An arginine projecting from a helix marked this site on the target, an SCP2 domain-containing protein, with a nonpolar patch and an exposed strand edge close by.

Target sequence: MVMSKRDWAIRFAEASDGDRTIGAMARYFTCTYLWDMGTAKVIIRMIDGKVSEINIDPAPMDAYDFALRAGPATWREFAKPIPEPMYHGIWSASFRRDLKLEGNLLVLMQNLRNFTVQFELLRKVGVPV

Starting antibody Fv: VH: QVQLQESGPGLVKPSETLSLTCTVSGFSYSGHEDHWVRQAPGKGLEWLGVIIGRRIRSYNTPFTSRLTISVDTSKNQFSLKLSSVTAADTAVYYCARDPDGLISHWGQGTLVTVSS VL: EIVLTQSPDFQSVTPKEKVTITCRASQSVGTKLHWYQQKPDQSPKLLIKHASELLSGIPSRFSGSGSGTDFTLTINSLEAEDAATYYCQQYFGDTFTFGQGTKLEIK

Predicted complex (target, then binder):
């Protein structure tokens, strides 16, 4: 049974807010991004390292700084406790081939460590796909 | 016990923003889900949206571009803003709370009329 | 979007009779379906949660059944105070939806 976006968003926000690595580097981790997992799309707003808002039903014209897009199978593989080597890190050469980055990528690069931690939380909380 | 009460203007002009506030008493937990539901005169219930844990939002598809639900934790309130209203938005607006995945606590409703 | 279609839209019923209201979902919602009663000029009242679980304080003449796409609310011996509009509501998806309602009147 696939976890709903609603249940996932609750778990993700709690995990992100409680992560000590993100907390230590929270200054300037302020942005809004679209997380497109194919069959699930959410917009997440971060303010000073905390999840300020999650919109689990974004409209096509809703604003965000950048988007990251990949299909459901890619995210399911990344989220495994022990993924295939090609999916070990979100920035690996193989995963970058499957992941499409769009928009203001300077925001992403300025907070790369925090985003890396945040995406690896999927291994703790699961995926909504 | 838990009581919800809607407040706001009962008359709104077309093209303006409908703004309502729900004041919640008798609750202290922040993990609850707070909903807005409306009912046009003589019509059925229409779910508008929810705010979960004060920050997670889900809106009914027709309203995603016009609807904002927000929270003021210092006042134990949550609010509805619906932009660009027309006569079709005339309805009784209910706030409601979902403590256990059930929309079981409802305000008494407030009629909002959209008219010149 | 998960659409809930109720049947009938309206029914006039004699007291003491059995009343059956159906709710059909456009896709499976498992047992994530609730039933509400709304009397004129009142807020809705939750009757049955999770398709079949009667809330405390609701008369035992009310019952619910079904799973997947087909759900039924039954009133086994209708009483005058049961005149109301009844709504099903699903919470399986990321959005909640209500059925269009079934109005019961007493003859």

Residues are numbered sequentially along each chain, not by an antibody convention. All structures and effects described here were computed predictions, not measurements.

In the starting design that arginine, target Arg6, formed a salt bridge with heavy-chain Glu33 in CDR-H1. CDR-H2 paired backbone to backbone with the target's strand, while light-chain Asp94 in CDR-L3 met target Lys5.

Heavy-chain Arg55→Tyr, in CDR-H2, was predicted to bind far worse than the starting design. The arginine had formed a salt bridge with target Asp17, hydrogen-bonded to the backbone of Val51 and Ile54, and rested against Ser52. The variant could not be placed reliably on the target, plausibly because tyrosine offers Asp17 no opposite charge.

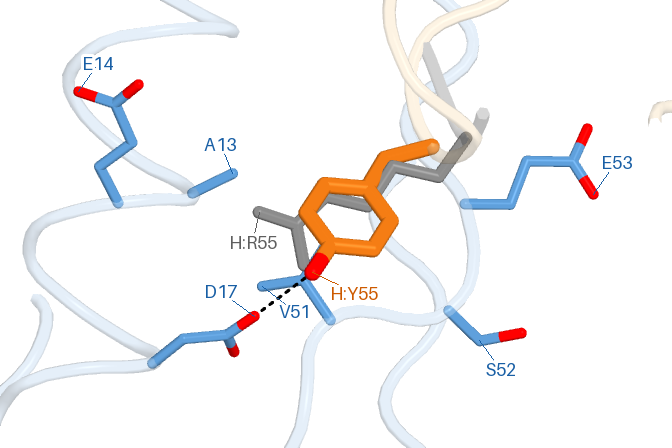
Heavy-chain Arg55→Tyr, with the old side chain gray, the new one orange, and target residues including Asp17, Val51 and Ser52 blue. Dashes in these pictures mark polar contacts in a single prediction; some don't hold up in repeat predictions, and the text doesn't count them.

Heavy-chain Ile56→Met brought a large predicted loss. The isoleucine had nestled among target Ala9, Ile10 and Ile54, between helix and strand, and no trustworthy complex emerged without it. Methionine is also nonpolar, so its longer, unbranched shape was the likely difficulty.

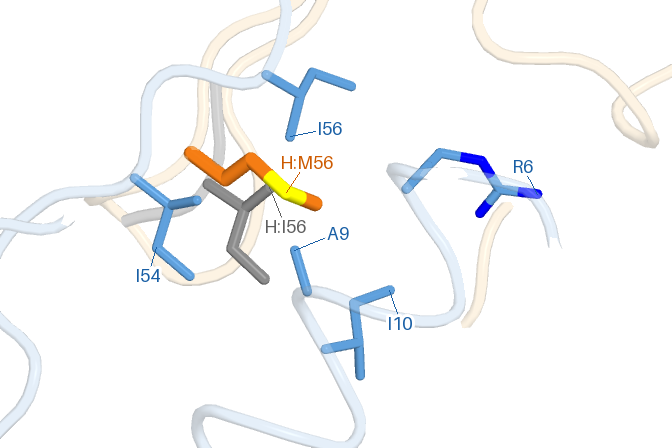
Heavy-chain Ile56→Met beside target Ala9, Ile10 and Ile54.

Heavy-chain Arg55→Gly came out far behind in the prediction. The docking became uncertain: glycine cannot reach target Asp17, and its flexibility may also have loosened the backbone pairing with target Ile54.

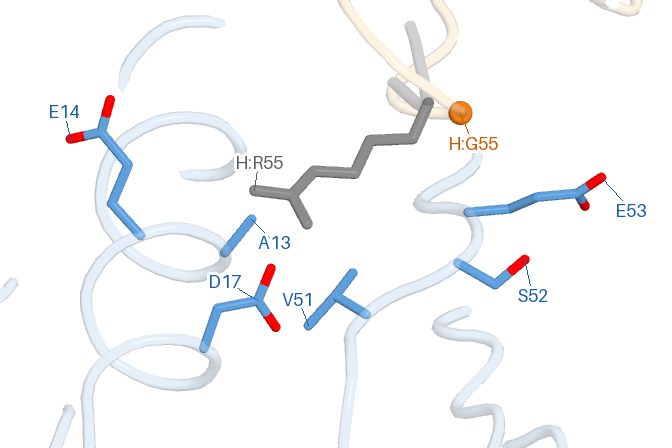
Heavy-chain Arg55→Gly near target Asp17, Val51 and Ser52.

Heavy-chain Ser58→Leu was predicted to diminish binding greatly. This CDR-H2 serine had touched target Ile56 and hydrogen-bonded to target Asp57. Leucine adds bulk and lacks a hydroxyl, either of which could explain why no dependable arrangement was found.

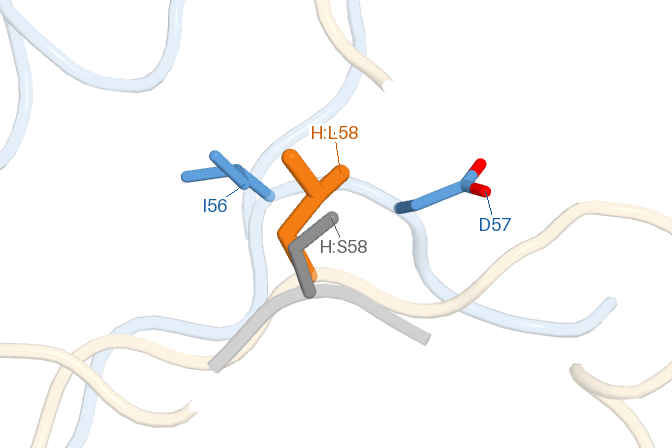
Heavy-chain Ser58→Leu with target Ile56 and Asp57.

A large predicted loss followed heavy-chain Arg55→Ala, and the antibody's position was unresolved. Alanine restrains the backbone more than glycine does, so the result pointed toward the missing arginine side chain rather than flexibility alone.

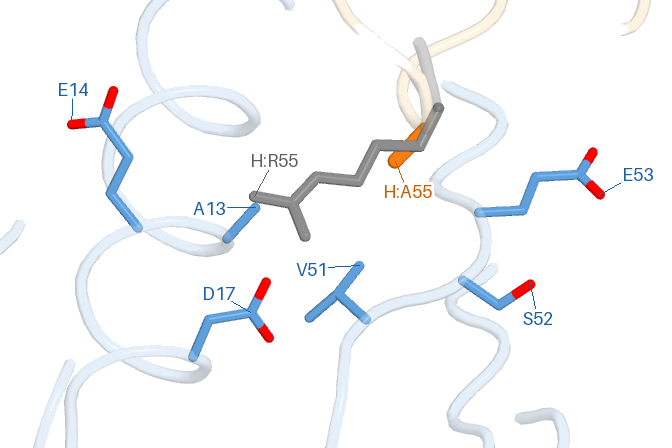
Heavy-chain Arg55→Ala facing target Ala13, Asp17 and Val51.

With heavy-chain Ile56→Phe, the antibody was predicted to bind far worse. No convincing complex formed, and the aromatic ring may have been too large for the space among target Ala9, Ile10 and Ile54. The starting sequence remained the best design so far.

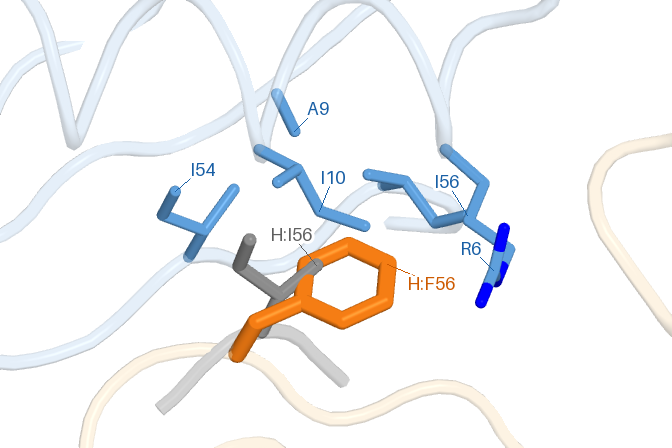
Heavy-chain Ile56→Phe among target Ala9, Ile10 and Ile54.

Heavy-chain Ile103→Met, in CDR-H3, gave a large predicted gain and became the best design so far. Neither side chain kept contact with the target. Elsewhere, light-chain Asp94 came against target Ser4 but lost its salt bridge to Lys5, and heavy-chain Arg55 lost touch with target Ser52. These shifts did not explain the gain, though an indirect effect on loop positioning was possible.

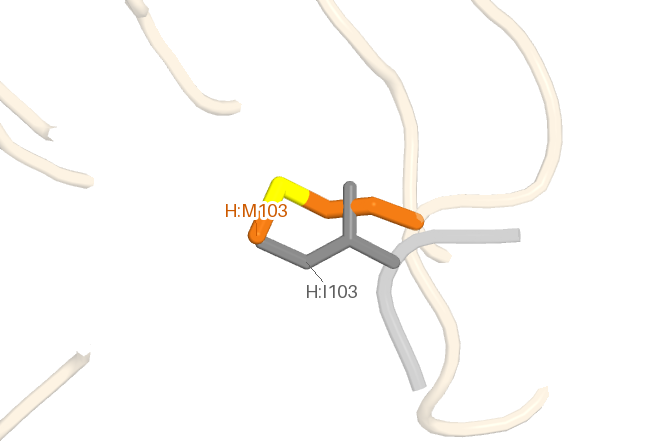
Heavy-chain Ile103→Met, with no target residue near enough to draw.

Added to that design, light-chain Asp94→Glu was predicted to bind worse. Aspartate had hydrogen-bonded to the backbone of target Lys5 and Arg6 at the start of the helix. Glutamate kept the Lys5 bond and still lay against Ser4 and Lys5, but lost the Arg6 bond, suggesting that its extra methylene misplaced the carboxylate.

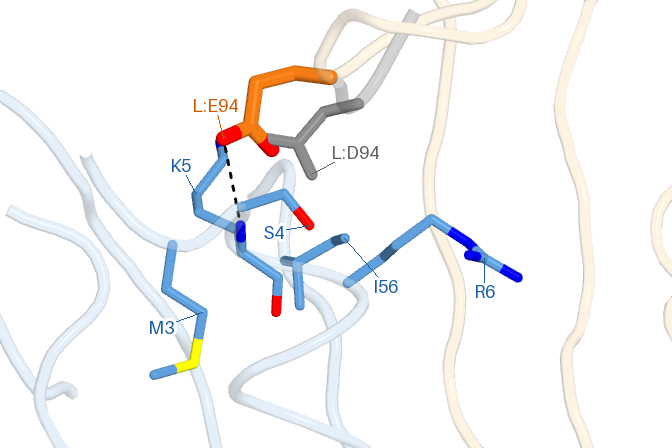
Light-chain Asp94→Glu next to target Ser4, Lys5 and Arg6.

Heavy-chain Tyr59→His, in CDR-H2, came out behind the best design so far in the prediction. Both residues hydrogen-bonded through their backbone to target Asp57, so the contacts left the loss unexplained.

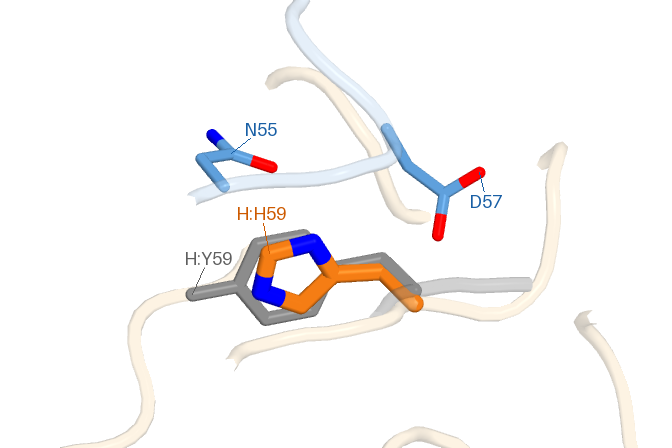
Heavy-chain Tyr59→His alongside target Asn55 and Asp57.

Heavy-chain Arg55→Trp was predicted to diminish binding sharply. Arginine had still linked target Asp17 and the Val51 backbone, whereas the tryptophan variant had no credible placement. A large ring with a hydrogen-bond donor apparently could not replace a long, positively charged side chain.

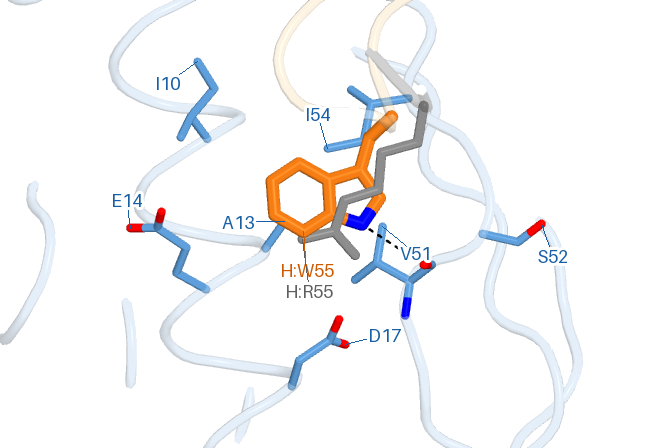
Heavy-chain Arg55→Trp near target Asp17, Val51 and Ile54.

Heavy-chain Glu33→Asp left predicted binding about the same and was not kept. The shorter acid preserved the salt bridge with target Arg6, which seemed to tolerate either length, although light-chain Asp94 lost its contact with target Ser4.

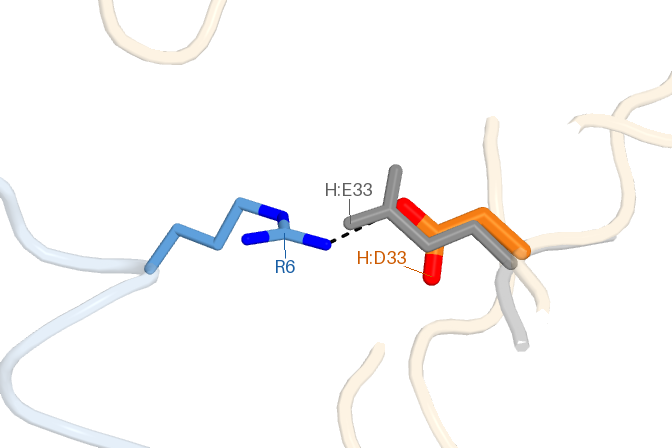
Heavy-chain Glu33→Asp opposite target Arg6.

Light-chain Asp94→Leu produced a large predicted loss, with no well-defined complex. Leucine's side chain cannot accept hydrogen bonds from the backbone of target Lys5 and Arg6, and probably left those amide groups without a partner.

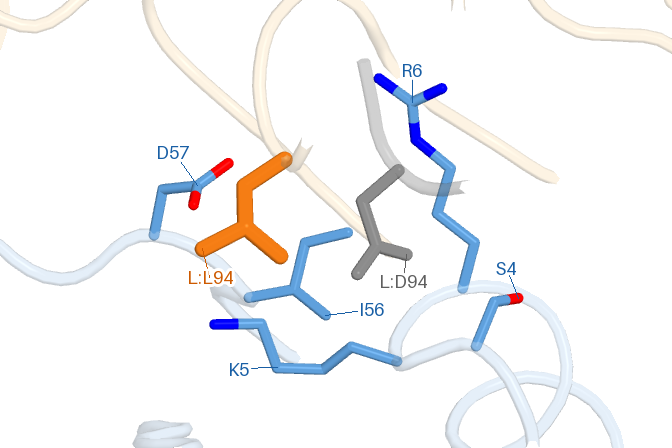
Light-chain Asp94→Leu beside target Ser4, Lys5 and Arg6.

Heavy-chain Tyr59→Leu fell far behind in the prediction. Its backbone bond to target Asp57 survived, and light-chain Asp94 slipped away from target Ser4, hardly enough to account for the result. Since histidine had cost less, a flat ring here may have helped support the loop.

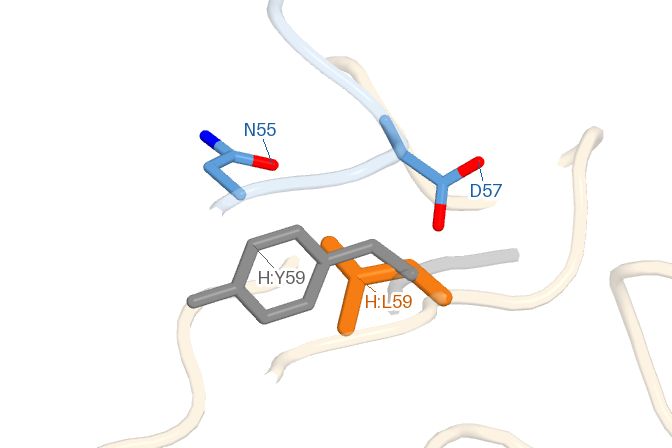
Heavy-chain Tyr59→Leu with target Asn55 and Asp57.

Heavy-chain Arg57→Leu was predicted to boost binding, and it joined Met103 in the best design so far. Leucine gave up arginine's salt bridge with target Glu53 but still leaned on that residue, added contact with Asn55, and preserved the backbone bonds to target Ile54 and Ile56. Salt bridges exposed to water often contribute little, so broader contact across the strand may have outweighed the lost charge.

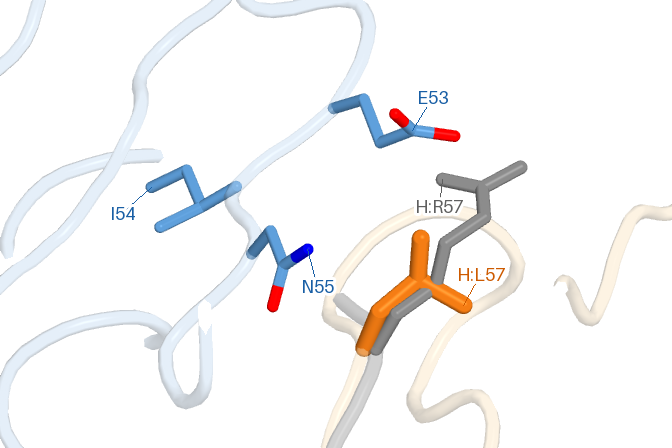
Heavy-chain Arg57→Leu against target Glu53, Ile54 and Asn55.

On this background, light-chain Phe96→Gln made little predicted difference and was not carried forward. The CDR-L3 phenylalanine had only grazed target Arg6, and glutamine made no lasting contact, consistent with a peripheral role.

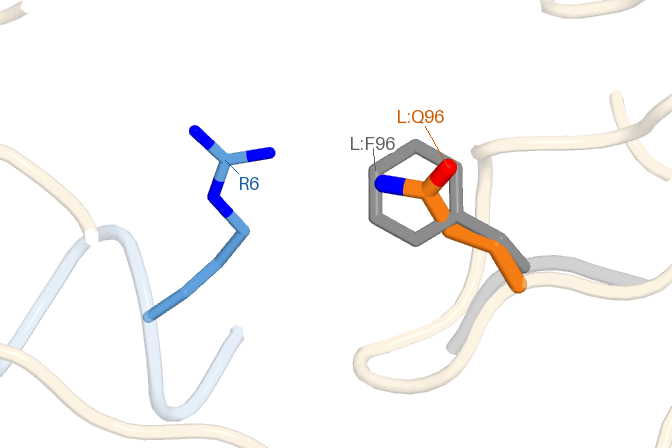
Light-chain Phe96→Gln near target Arg6.

Heavy-chain Gly53→His came out ahead of the best design so far in the prediction and was kept. Glycine had made no persistent contact from this CDR-H2 position, whereas histidine lay against target Ile10. Light-chain Tyr91 also settled against target Arg6. The ring probably helped by covering more of the helix's nonpolar surface.

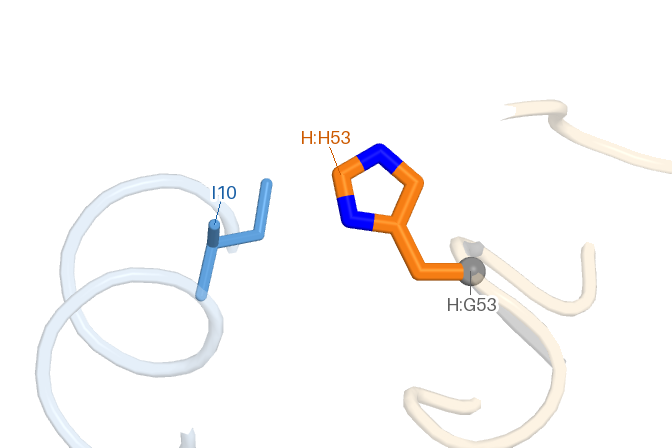
Heavy-chain Gly53→His beside target Ile10.

The best design overall combined heavy-chain Gly53→His, Arg57→Leu and Ile103→Met with an unchanged light chain. It was predicted to bind far better than the starting design, and its interface was modelled with confidence.

Final design: VH: QVQLQESGPGLVKPSETLSLTCTVSGFSYSGHEDHWVRQAPGKGLEWLGVIIHRRILSYNTPFTSRLTISVDTSKNQFSLKLSSVTAADTAVYYCARDPDGLMSHWGQGTLVTVSS VL: EIVLTQSPDFQSVTPKEKVTITCRASQSVGTKLHWYQQKPDQSPKLLIKHASELLSGIPSRFSGSGSGTDFTLTINSLEAEDAATYYCQQYFGDTFTFGQGTKLEIK

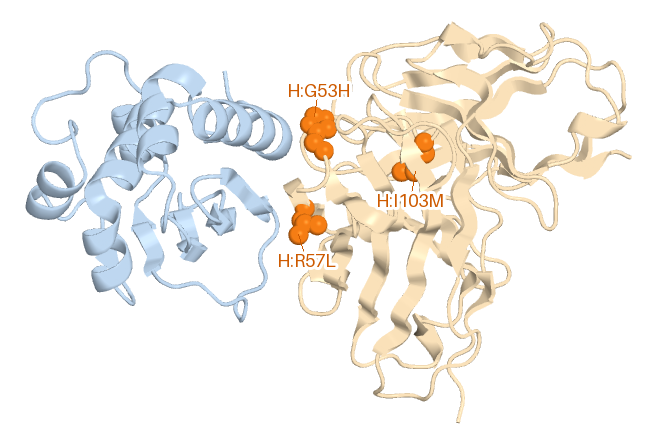
The whole final complex, with the target pale blue, the antibody pale orange and the mutated side chains as orange spheres.

Against this target, the predictions favored an interface carried by CDR-H2, paired backbone to backbone with target Ile54 and Ile56. On the heavy chain they favored arginine at 55 for target Asp17, branched isoleucine at 56 for target Ala9 and Ile10, small polar serine at 58 for target Asp57, and tyrosine at 59. Heavy-chain Ile52 and His53 covered target Ile10, while heavy-chain Leu57 suited the strand better than arginine. Away from the contacts, methionine was preferred at heavy-chain 103.

Around target Arg6, either acid served at heavy-chain 33, but the start of the helix favored the short aspartate at light-chain 94. The changes to avoid, by these predictions, were uncharged replacements at heavy-chain 55, longer or bulkier side chains at heavy-chain 56 and 58, loss of the tyrosine at heavy-chain 59, and a longer or nonpolar residue at light-chain 94.